# Side-chain changes in a minibinder against an archaeal NYN domain-containing protein

The target is an NYN domain-containing protein from Archaea.

Target sequence: MKPVKSGLDSISRYLRTKKEVGRRKIGLLVDGPNILRKEFDVNLEEIRDVLKDYGNIKIGRVFLNQYASDKLVEAIENHGLEPIICSSDVDVRLAVEGMELVYNPNIDTLAIVTRDADFKPLLNKANEHGKETIIFGVEPGFSTALKNSADYVILMGKNRMSGYDDDEVKEGKLEASEFDEYNEDEYEESVEKT

Starting binder sequence: NLEFLKQILRKYMDIVLVVFVIKKDPKGEIEGLLKILKALRGSGDEEVKKDLRKLIKKLKKIRDKNPELKEEIEKLIEELKEEEKKLN

The two are predicted to dock like this:
């Protein structure tokens, strides 16, 4: 692939690759309380856009606790995703539905949006069943163990790239005094390597 | 049939483990698991026995790391050992 073939060959290979991606069926599970917080600036459209390169979302569910606002629920529906309001145990509901997707022969890819290392066993089971795995997260608190367990790792929010984007743009940076656990970022908001 | 039950069994074993790892109570999932094992009584299936022993080993690891789950996990381990005997 690195050596460029004739232009026609390159176009044909590109078109075949796009068709093969379009056949992949994605199950998307979002850990709402863990990731959909104002301080993280997570964008559901970003998640959908990234996943276009991996396949088509056939099941897309956002797990929420009972305190989720009507505004959040409407936003999720407007993105074509299913809000799942859990009475008590978001993590159990997500884990159970995740295992249903692992055993679902019509799902090729499991995409999970969370920072929580406790979902590493779910990723391991997906891998054992031959599913591709994608993990989306944000810093701070994006588990290294979780990153090491997925085939693909997507960093979201103001620090989108895995590794260290040295983004020159500081827009959206939160004041350190509002989040005592952060390093202050004089623009060089670097994410520690995993 | 036997292979179908074994596949469902493995799914429920995995679900129970994942729910324990996130430090939650898999009570309903345990009930499902035990129903499947009861349907397998008398099969003598060596793969089911192997899967049960693996499950017990993993449950012991979770128990040792999570004292708050000890009582529930030990109860399940005892039930699984009883079901293993009944596979024969």
């Amino acid at each position: 692939m690195k050596p460029v073939k004739s232009g026609l060959d390159s176009i044909s290979r590109y078109l075949r690759t796009k068709k093969e991606v379009g056949r992949r069926k994605i199950g998307l599970l979002v850990d709402g309380p863990n990731i959909l917080r104002k301080e993280f600036d997570v964008n559901l459209e970003e998640i959908r856009d990234v996943l276009k390169d991996y396949g088509n979302i056939k099941i897309g569910r956002v797990f929420l606790n009972q305190y989720a606002s009507d505004k959040l629920v409407e936003a999720i529906e407007n993105h074509g995703l299913e809000p799942i309001i859990c009475s008590s145990d978001v993590d159990v509901r997500l884990a159970v539905e995740g295992m249903e997707l692992v055993y679902n022969p019509n799902i090729d890819t499991l995409a999970i949006v969370t920072r929580d290392a406790d979902f590493k066993p779910l990723l391991n089971k997906a891998n054992e069943h031959g599913k591709e795995t994608i993990i989306f997260g944000v810093e701070p608190g994006f588990s290294t163990a979780l990153k090491n367990s997925a085939d693909y790792v997507i960093l979201m929010g103001k620090n989108r790239m895995s590794g260290y984007d040295d983004d020159e743009v500081k827009e959206g940076k939160l004041e350190a005094s509002e989040f005592d656990e952060y390093n202050e970022d004089e623009y060089e908001e670097s994410v520690e390597k995993t | 049939n036997l292979e179908f039950l074994k596949q469902i069994l493995r799914k429920y074993m995995d679900i129970v483990l994942v729910v324990f790892v996130i430090k939650k109570d898999p009570k309903g999932e345990i009930e499902g698991l035990l129903k499947i094992l009861k349907a397998l009584r008398g099969s003598g299936d060596e793969e089911v026995k192997k899967d049960l022993r693996k499950l017990i080993k993993k449950l012991k690891k979770i128990r040792d790391k999570n004292p708050e789950l000890k009582e529930e996990i030990e109860k399940l381990i005892e039930e699984l050992k009883e079901e293993e005997k009944k596979l024969n």

All structures and binding outcomes described here are computed predictions, not measurements.

## Candidate 1: I22M

I22M, in the binder's first helix, greatly strengthens predicted binding to the target. Isoleucine rests against target D91, V92 and D118, whereas methionine keeps D91 and trades the others for A95 and F119. Its longer, unbranched side chain probably reaches this nonpolar patch more easily. Binder K24 also gains a salt bridge to target D91. This candidate becomes the parent, the design on which further mutations are made and judged.

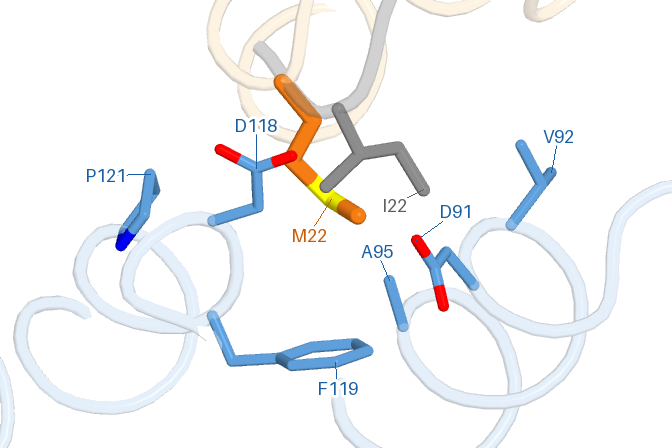
I22M, with the old side chain in gray, the new one in orange, and target D91, V92, A95, D118, F119 and P121 in blue. Throughout, dashed lines are the polar contacts of just the one model drawn; only those that persist from model to model count as bonds in the text.

## Candidate 2: V19W

For V19W, also in the first helix, the prediction is strongly unfavorable. The parent's valine sits against target V92, but the tryptophan variant cannot be placed reliably on the target. A plausible inference is that the indole ring is too bulky for a space that suits valine. The parent keeps V19.

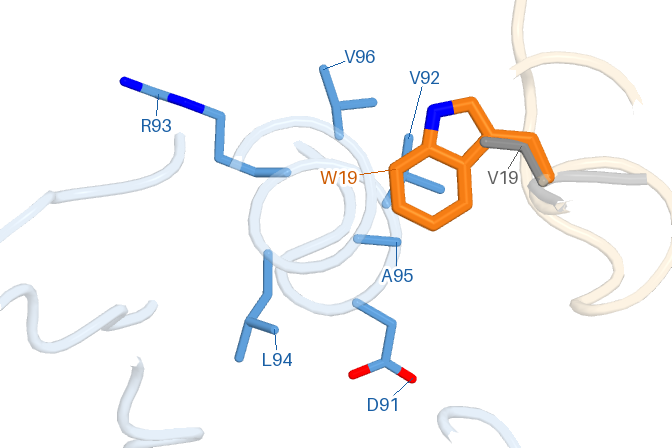
V19W laid onto the parent's pose, with target residues D91 through V96.

## Candidate 3: K11R

With K11R in its first helix, the binder is expected to bind less readily. Lysine lies against target E100 and Y103 and forms a salt bridge with E100, while arginine touches only Y103. Keeping the positive charge is evidently not enough to keep the contact, and K11 stays.

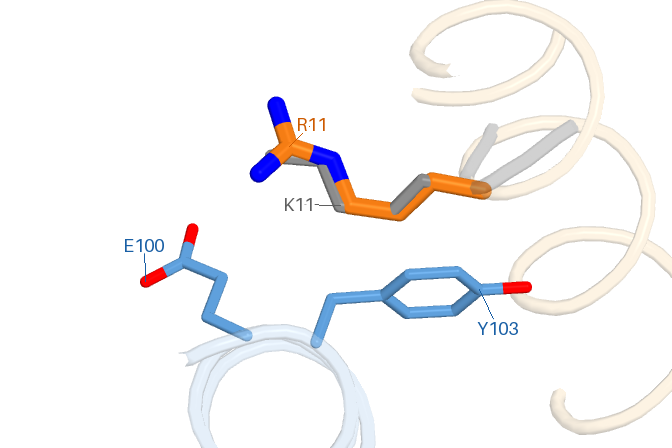
K11R beside target E100 and Y103.

## Candidate 4: M22L

The M22L variant's modelled engagement with the target fades sharply. Leucine meets target D91 and D118, much as isoleucine does, and misses A95 and F119. The pose shifts, binder D14 no longer leans on target Y103, and binder K24 loses its salt bridge to target D91. Reach and shape seem to matter more here than hydrophobicity alone, and M22 is retained.

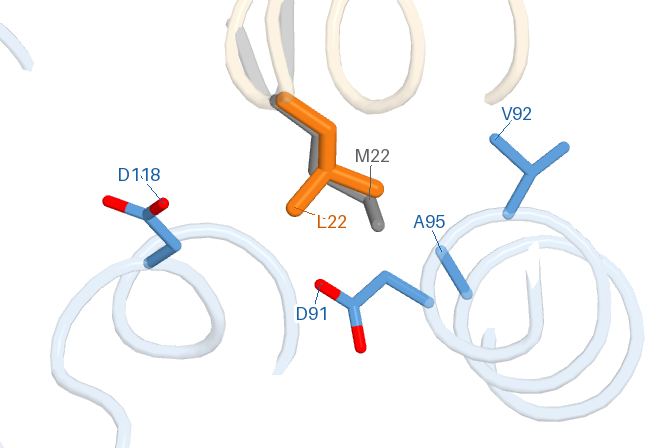
M22L with the parent laid onto the new pose, showing target D91, V92, A95 and D118.

## Candidate 5: D14E

Swapping in D14E is predicted to leave a much weaker binder. From the first helix, aspartate nestles against target M99, Y103 and K125, with a hydrogen bond to Y103 and a salt bridge to K125. Glutamate keeps those polar links and adds a hydrogen bond to target H129, but it loses M99 and brings its charge near target E128. That repulsion and the looser fit may outweigh the added bond. D14 stays.

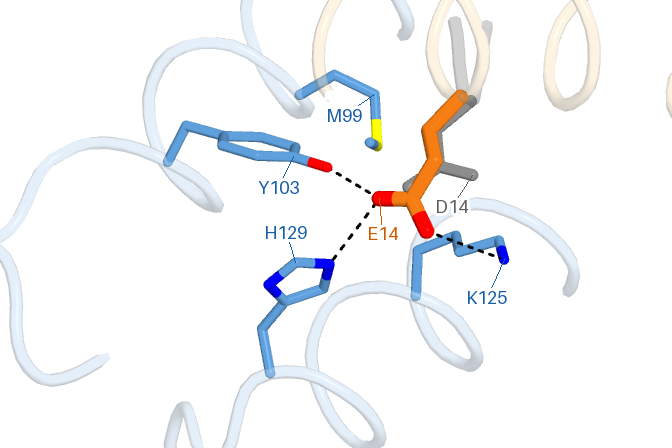
D14E among target M99, Y103, K125 and H129.

## Candidate 6: D14N

The D14N variant, set against the parent, is computed to be a far weaker binder. Asparagine is about the size of aspartate but neutral, so it cannot form the salt bridge to target K125. This is a likely cause, although the variant has no dependable bound arrangement in which to check it. The mutation is dropped.

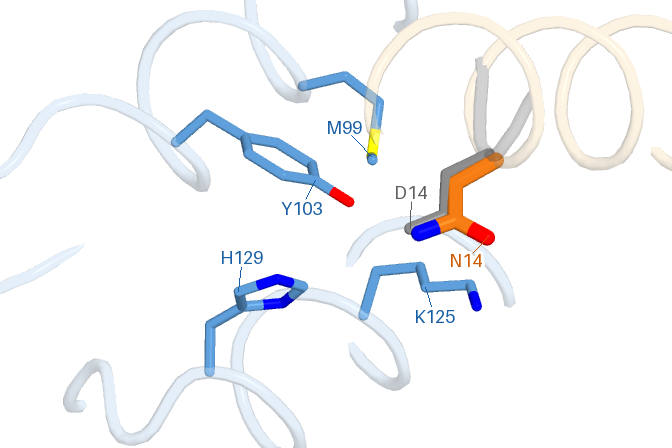
D14N laid onto the parent's pose, with target M99, Y103, K125 and H129.

## Candidate 7: D14T

D14T severely weakens predicted binding. Again the binder's placement is too uncertain for new contacts to be read. Threonine is uncharged and branches next to the backbone, so it probably cannot reproduce aspartate's links to target Y103 and K125. The parent is unchanged.

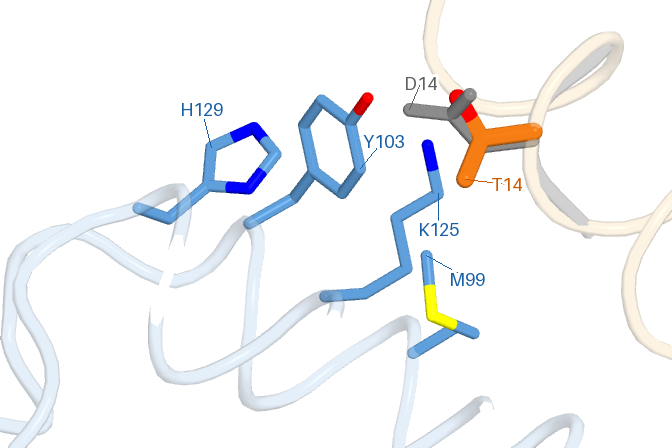
D14T superimposed on the parent's pose, with target M99, Y103, K125 and H129.

## Candidate 8: V21M

The computed effect of V21M, near the end of the first helix, is favorable. Both side chains touch target P121, so the visible difference lies a turn away, where binder V18 picks up contacts with target M99 and L122. Removing valine's branch beside the backbone may let this stretch of helix settle better. The new parent carries I22M/V21M.

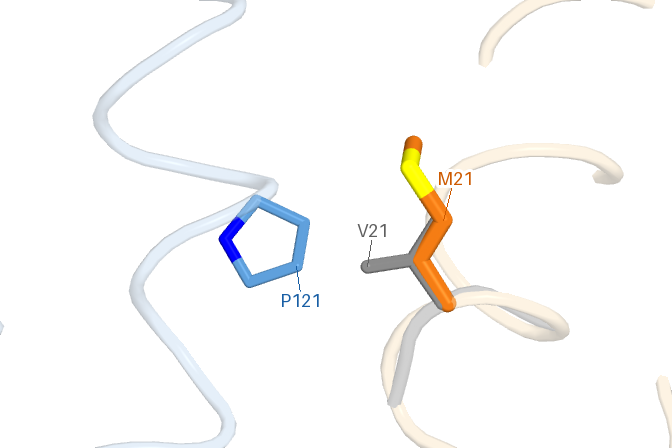
V21M beside target P121, with the previous binder laid onto the new pose.

## Candidate 9: K11A

Carrying K11A, the binder is predicted to bind the target less readily. Alanine still touches target Y103, but both the packing and the salt bridge with target E100 disappear, and the pose moves. A methyl group is presumably too short to span these residues. The parent keeps K11.

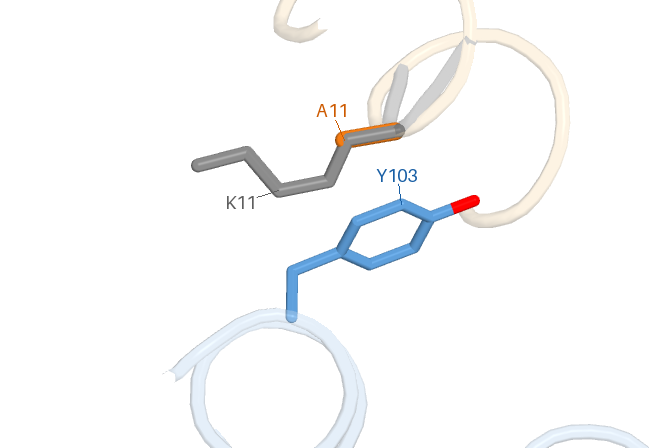
K11A beside target Y103, with the parent laid onto the new pose.

## Candidate 10: M22R

The M22R variant's expected engagement with the target falls steeply. No trustworthy bound structure emerges, so any explanation rests on the parent, where methionine touches target D91, A95 and F119. Although D91 is acidic, the other partners are nonpolar and probably accommodate a large charged group poorly. M22 stays.

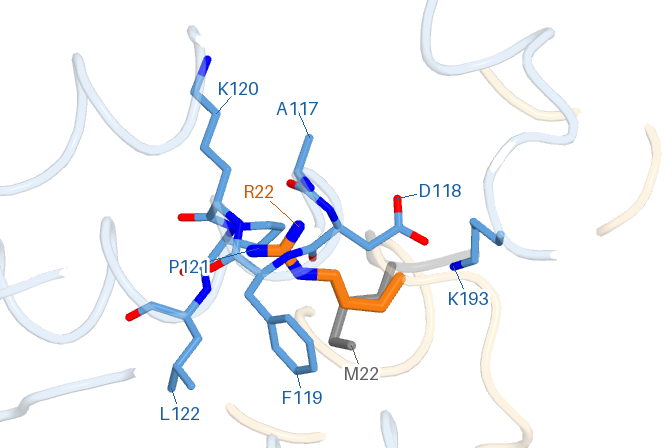
M22R laid onto the parent's pose, with target A117 through L122 and K193.

## Candidate 11: K23Y

Swapping in K23Y leaves an about equally good binder in the prediction. This position is in the loop after the first helix, and neither lysine nor tyrosine makes a lasting contact with the target. The pose shifts, but the aromatic ring appears to find no useful partner. The mutation is not carried forward.

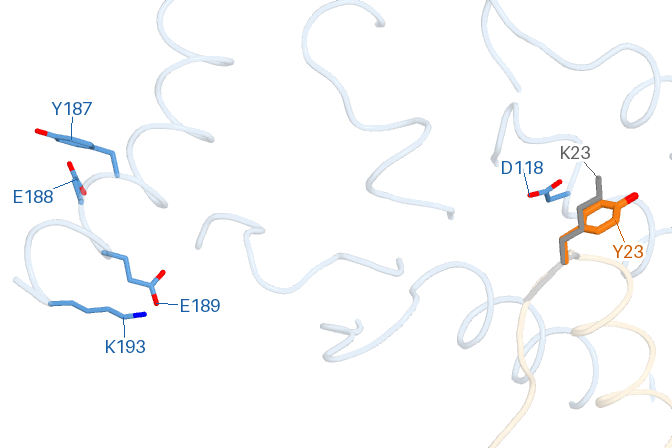
K23Y with target D118, Y187, E188, E189 and K193.

## Candidate 12: M21N

Compared with the parent, the M21N variant is modelled as a roughly equivalent binder. Asparagine keeps the contact with target P121, which binder M22 now touches too. Since a small polar residue does about as well as methionine, the gain from V21M is unlikely to come from hydrophobic bulk. Both lack valine's branching at the beta carbon, which may be what counts. The parent retains M21.

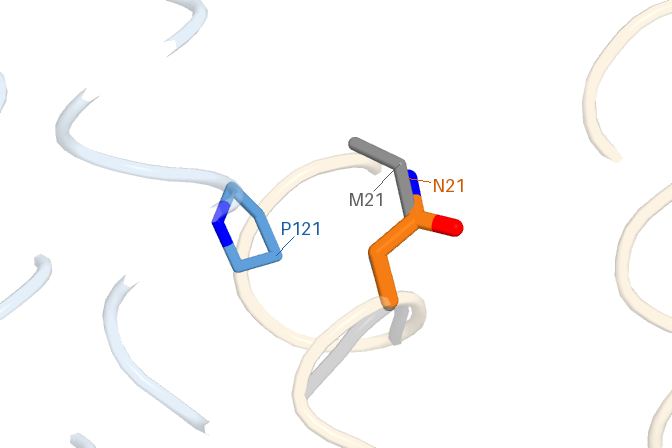
M21N next to target P121.

## Candidate 13: K24F

K24F, in the loop after the first helix, greatly weakens computed binding. Lysine lies along target D89 and V92 and forms a salt bridge with D89. Phenylalanine touches both, as well as target D91, but offers these aspartates no opposite charge, which probably explains much of the loss. Binder M22 gains a contact with target D118, while the backbone hydrogen bond between binder R10 and target Y103 breaks. K24 stays.

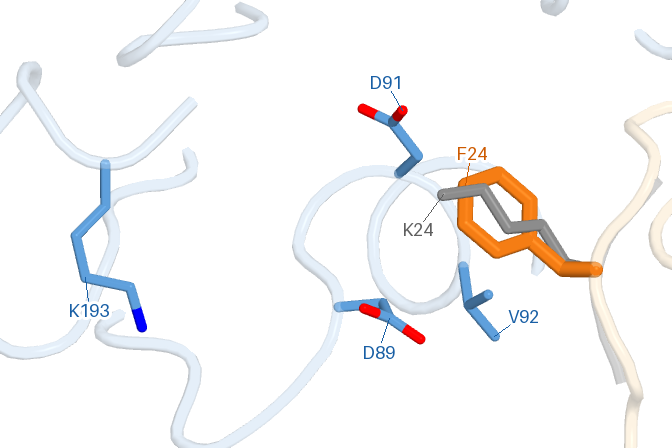
K24F with target D89, D91, V92 and K193.

## Candidate 14: D14N

For D14N, now made on the I22M/V21M parent, the prediction is again strongly unfavorable. This time the contacts can be read: asparagine hydrogen-bonds to target Y103 and K125, but loses the salt bridge and the snug fit against target M99 and Y103. The binder shifts, and its R10 loses the backbone hydrogen bond with Y103. Neutral hydrogen bonds seem a poor substitute for the charge pair, and D14 remains.

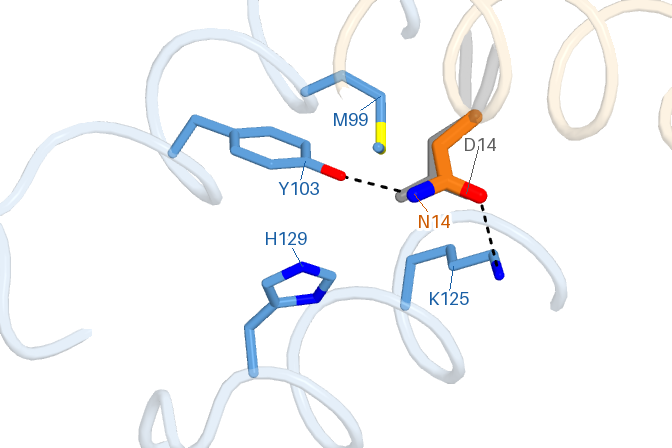
D14N among target M99, Y103, K125 and H129.

## Candidate 15: K11N

With K11N, the binder is expected to bind far less readily. Like alanine, asparagine keeps target Y103 but loses target E100, and the pose moves. In addition, binder R10 loses its backbone hydrogen bond with Y103, and binder D14 parts from target M99. This wider disturbance may be why the penalty exceeds alanine's. The mutation is discarded.

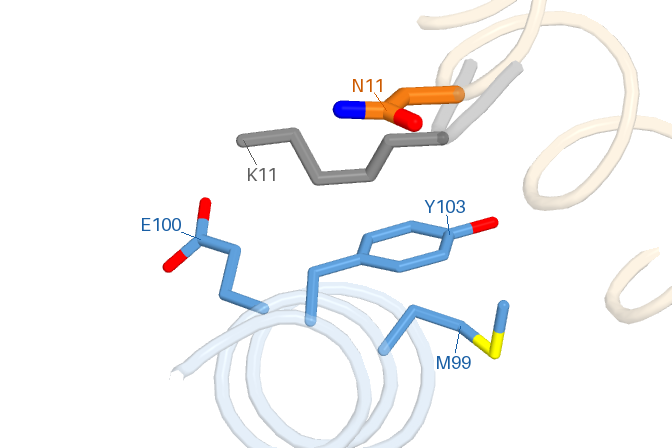
K11N with target M99, E100 and Y103.

## Candidate 16: K11M

The K11M variant's predicted engagement with the target intensifies. Methionine lies against both target E100 and Y103, as lysine does, but has no salt bridge. This suggests that lysine's useful feature is its long, slender chain, which methionine may supply without the cost of partly burying a charge. The parent now carries I22M/V21M/K11M.

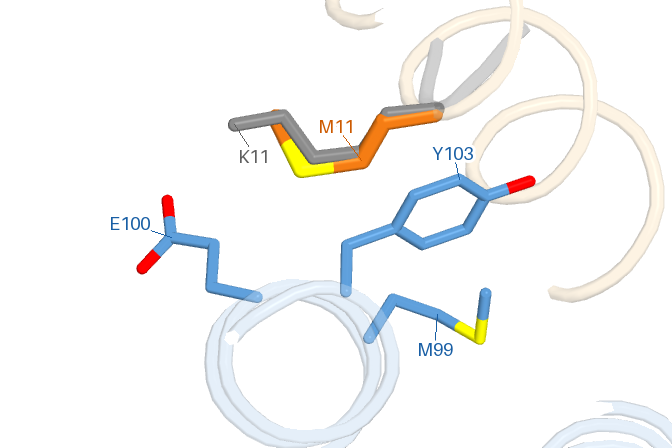
K11M alongside target M99, E100 and Y103.

## Candidate 17: M11I

Swapping in M11I is computed to give a much weaker binder. Isoleucine touches target Y103 but not E100, and the backbone hydrogen bond between binder R10 and Y103 is lost. New contacts from binder M22 to target P121 and from binder K24 to target D91 do not compensate. Isoleucine is hydrophobic too, so its shorter, branched shape is the likelier problem. M11 stays.

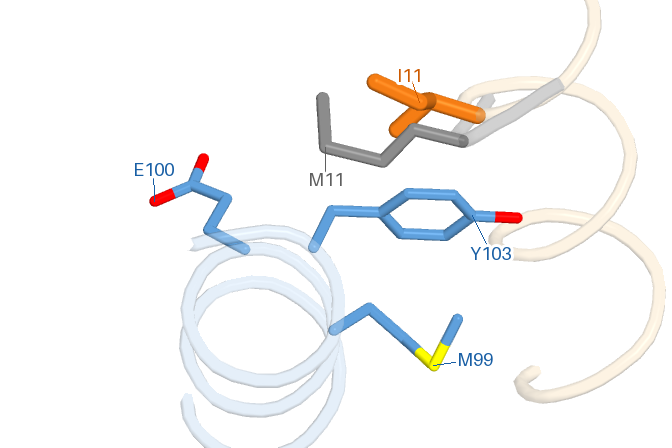
M11I with target M99, E100 and Y103.

## Candidate 18: K58E

Set against the parent, the K58E variant is predicted to bind about equally well. Lysine, in the binder's third helix, sits near the like charge of target K125. Glutamate removes that pairing but forms no stable contact of its own, so the repulsion is probably minor. The parent keeps K58.

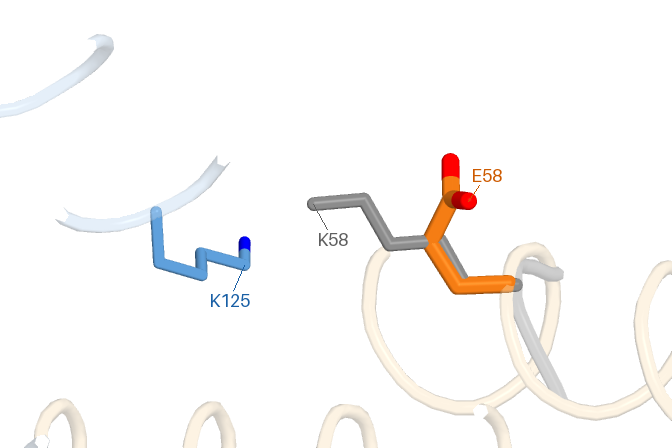
K58E with target K125.

## The resulting design

The best design overall is candidate 16, K11M/V21M/I22M. It is predicted to bind far better than the starting binder, and its interface is modelled with confidence.

Final binder sequence: NLEFLKQILRMYMDIVLVVFMMKKDPKGEIEGLLKILKALRGSGDEEVKKDLRKLIKKLKKIRDKNPELKEEIEKLIEELKEEEKKLN

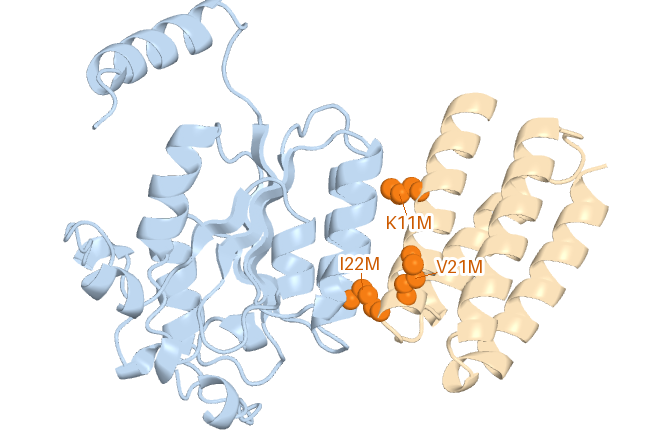
The whole final complex, with the target in pale blue, the binder in pale orange, and the side chains changed by K11M/V21M/I22M as orange spheres.

## What this target wants from a binder

The predictions favor a binder whose first helix lies across the target's helical surface, with binder positions 11, 14 and 22 and loop position 24 carrying the interface. At 11 and 22 they favor long, unbranched, nonpolar side chains: binder M11 spans target E100 and Y103, and binder M22 reaches target A95 and F119. Arginine and the shorter or branched residues tried fare worse at both.

Charge is favored where it has a well-placed partner. Position 14 calls for aspartate, paired with target K125 and hydrogen-bonded to target Y103, and both lengthening and neutralizing it carry large predicted costs. At 24, lysine suits target D89 and D91 far better than an aromatic ring does.

Between these anchors, binder I15, V18 and V19 cover nonpolar target residues including V92, V96, M99 and P121. Only 19 is varied, and there the predictions argue against tryptophan's bulk. Binder position 21 accepts methionine or asparagine, with valine less favored. The mutations at binder positions 23 and 58, which make no steady contact with the target, bring no predicted benefit.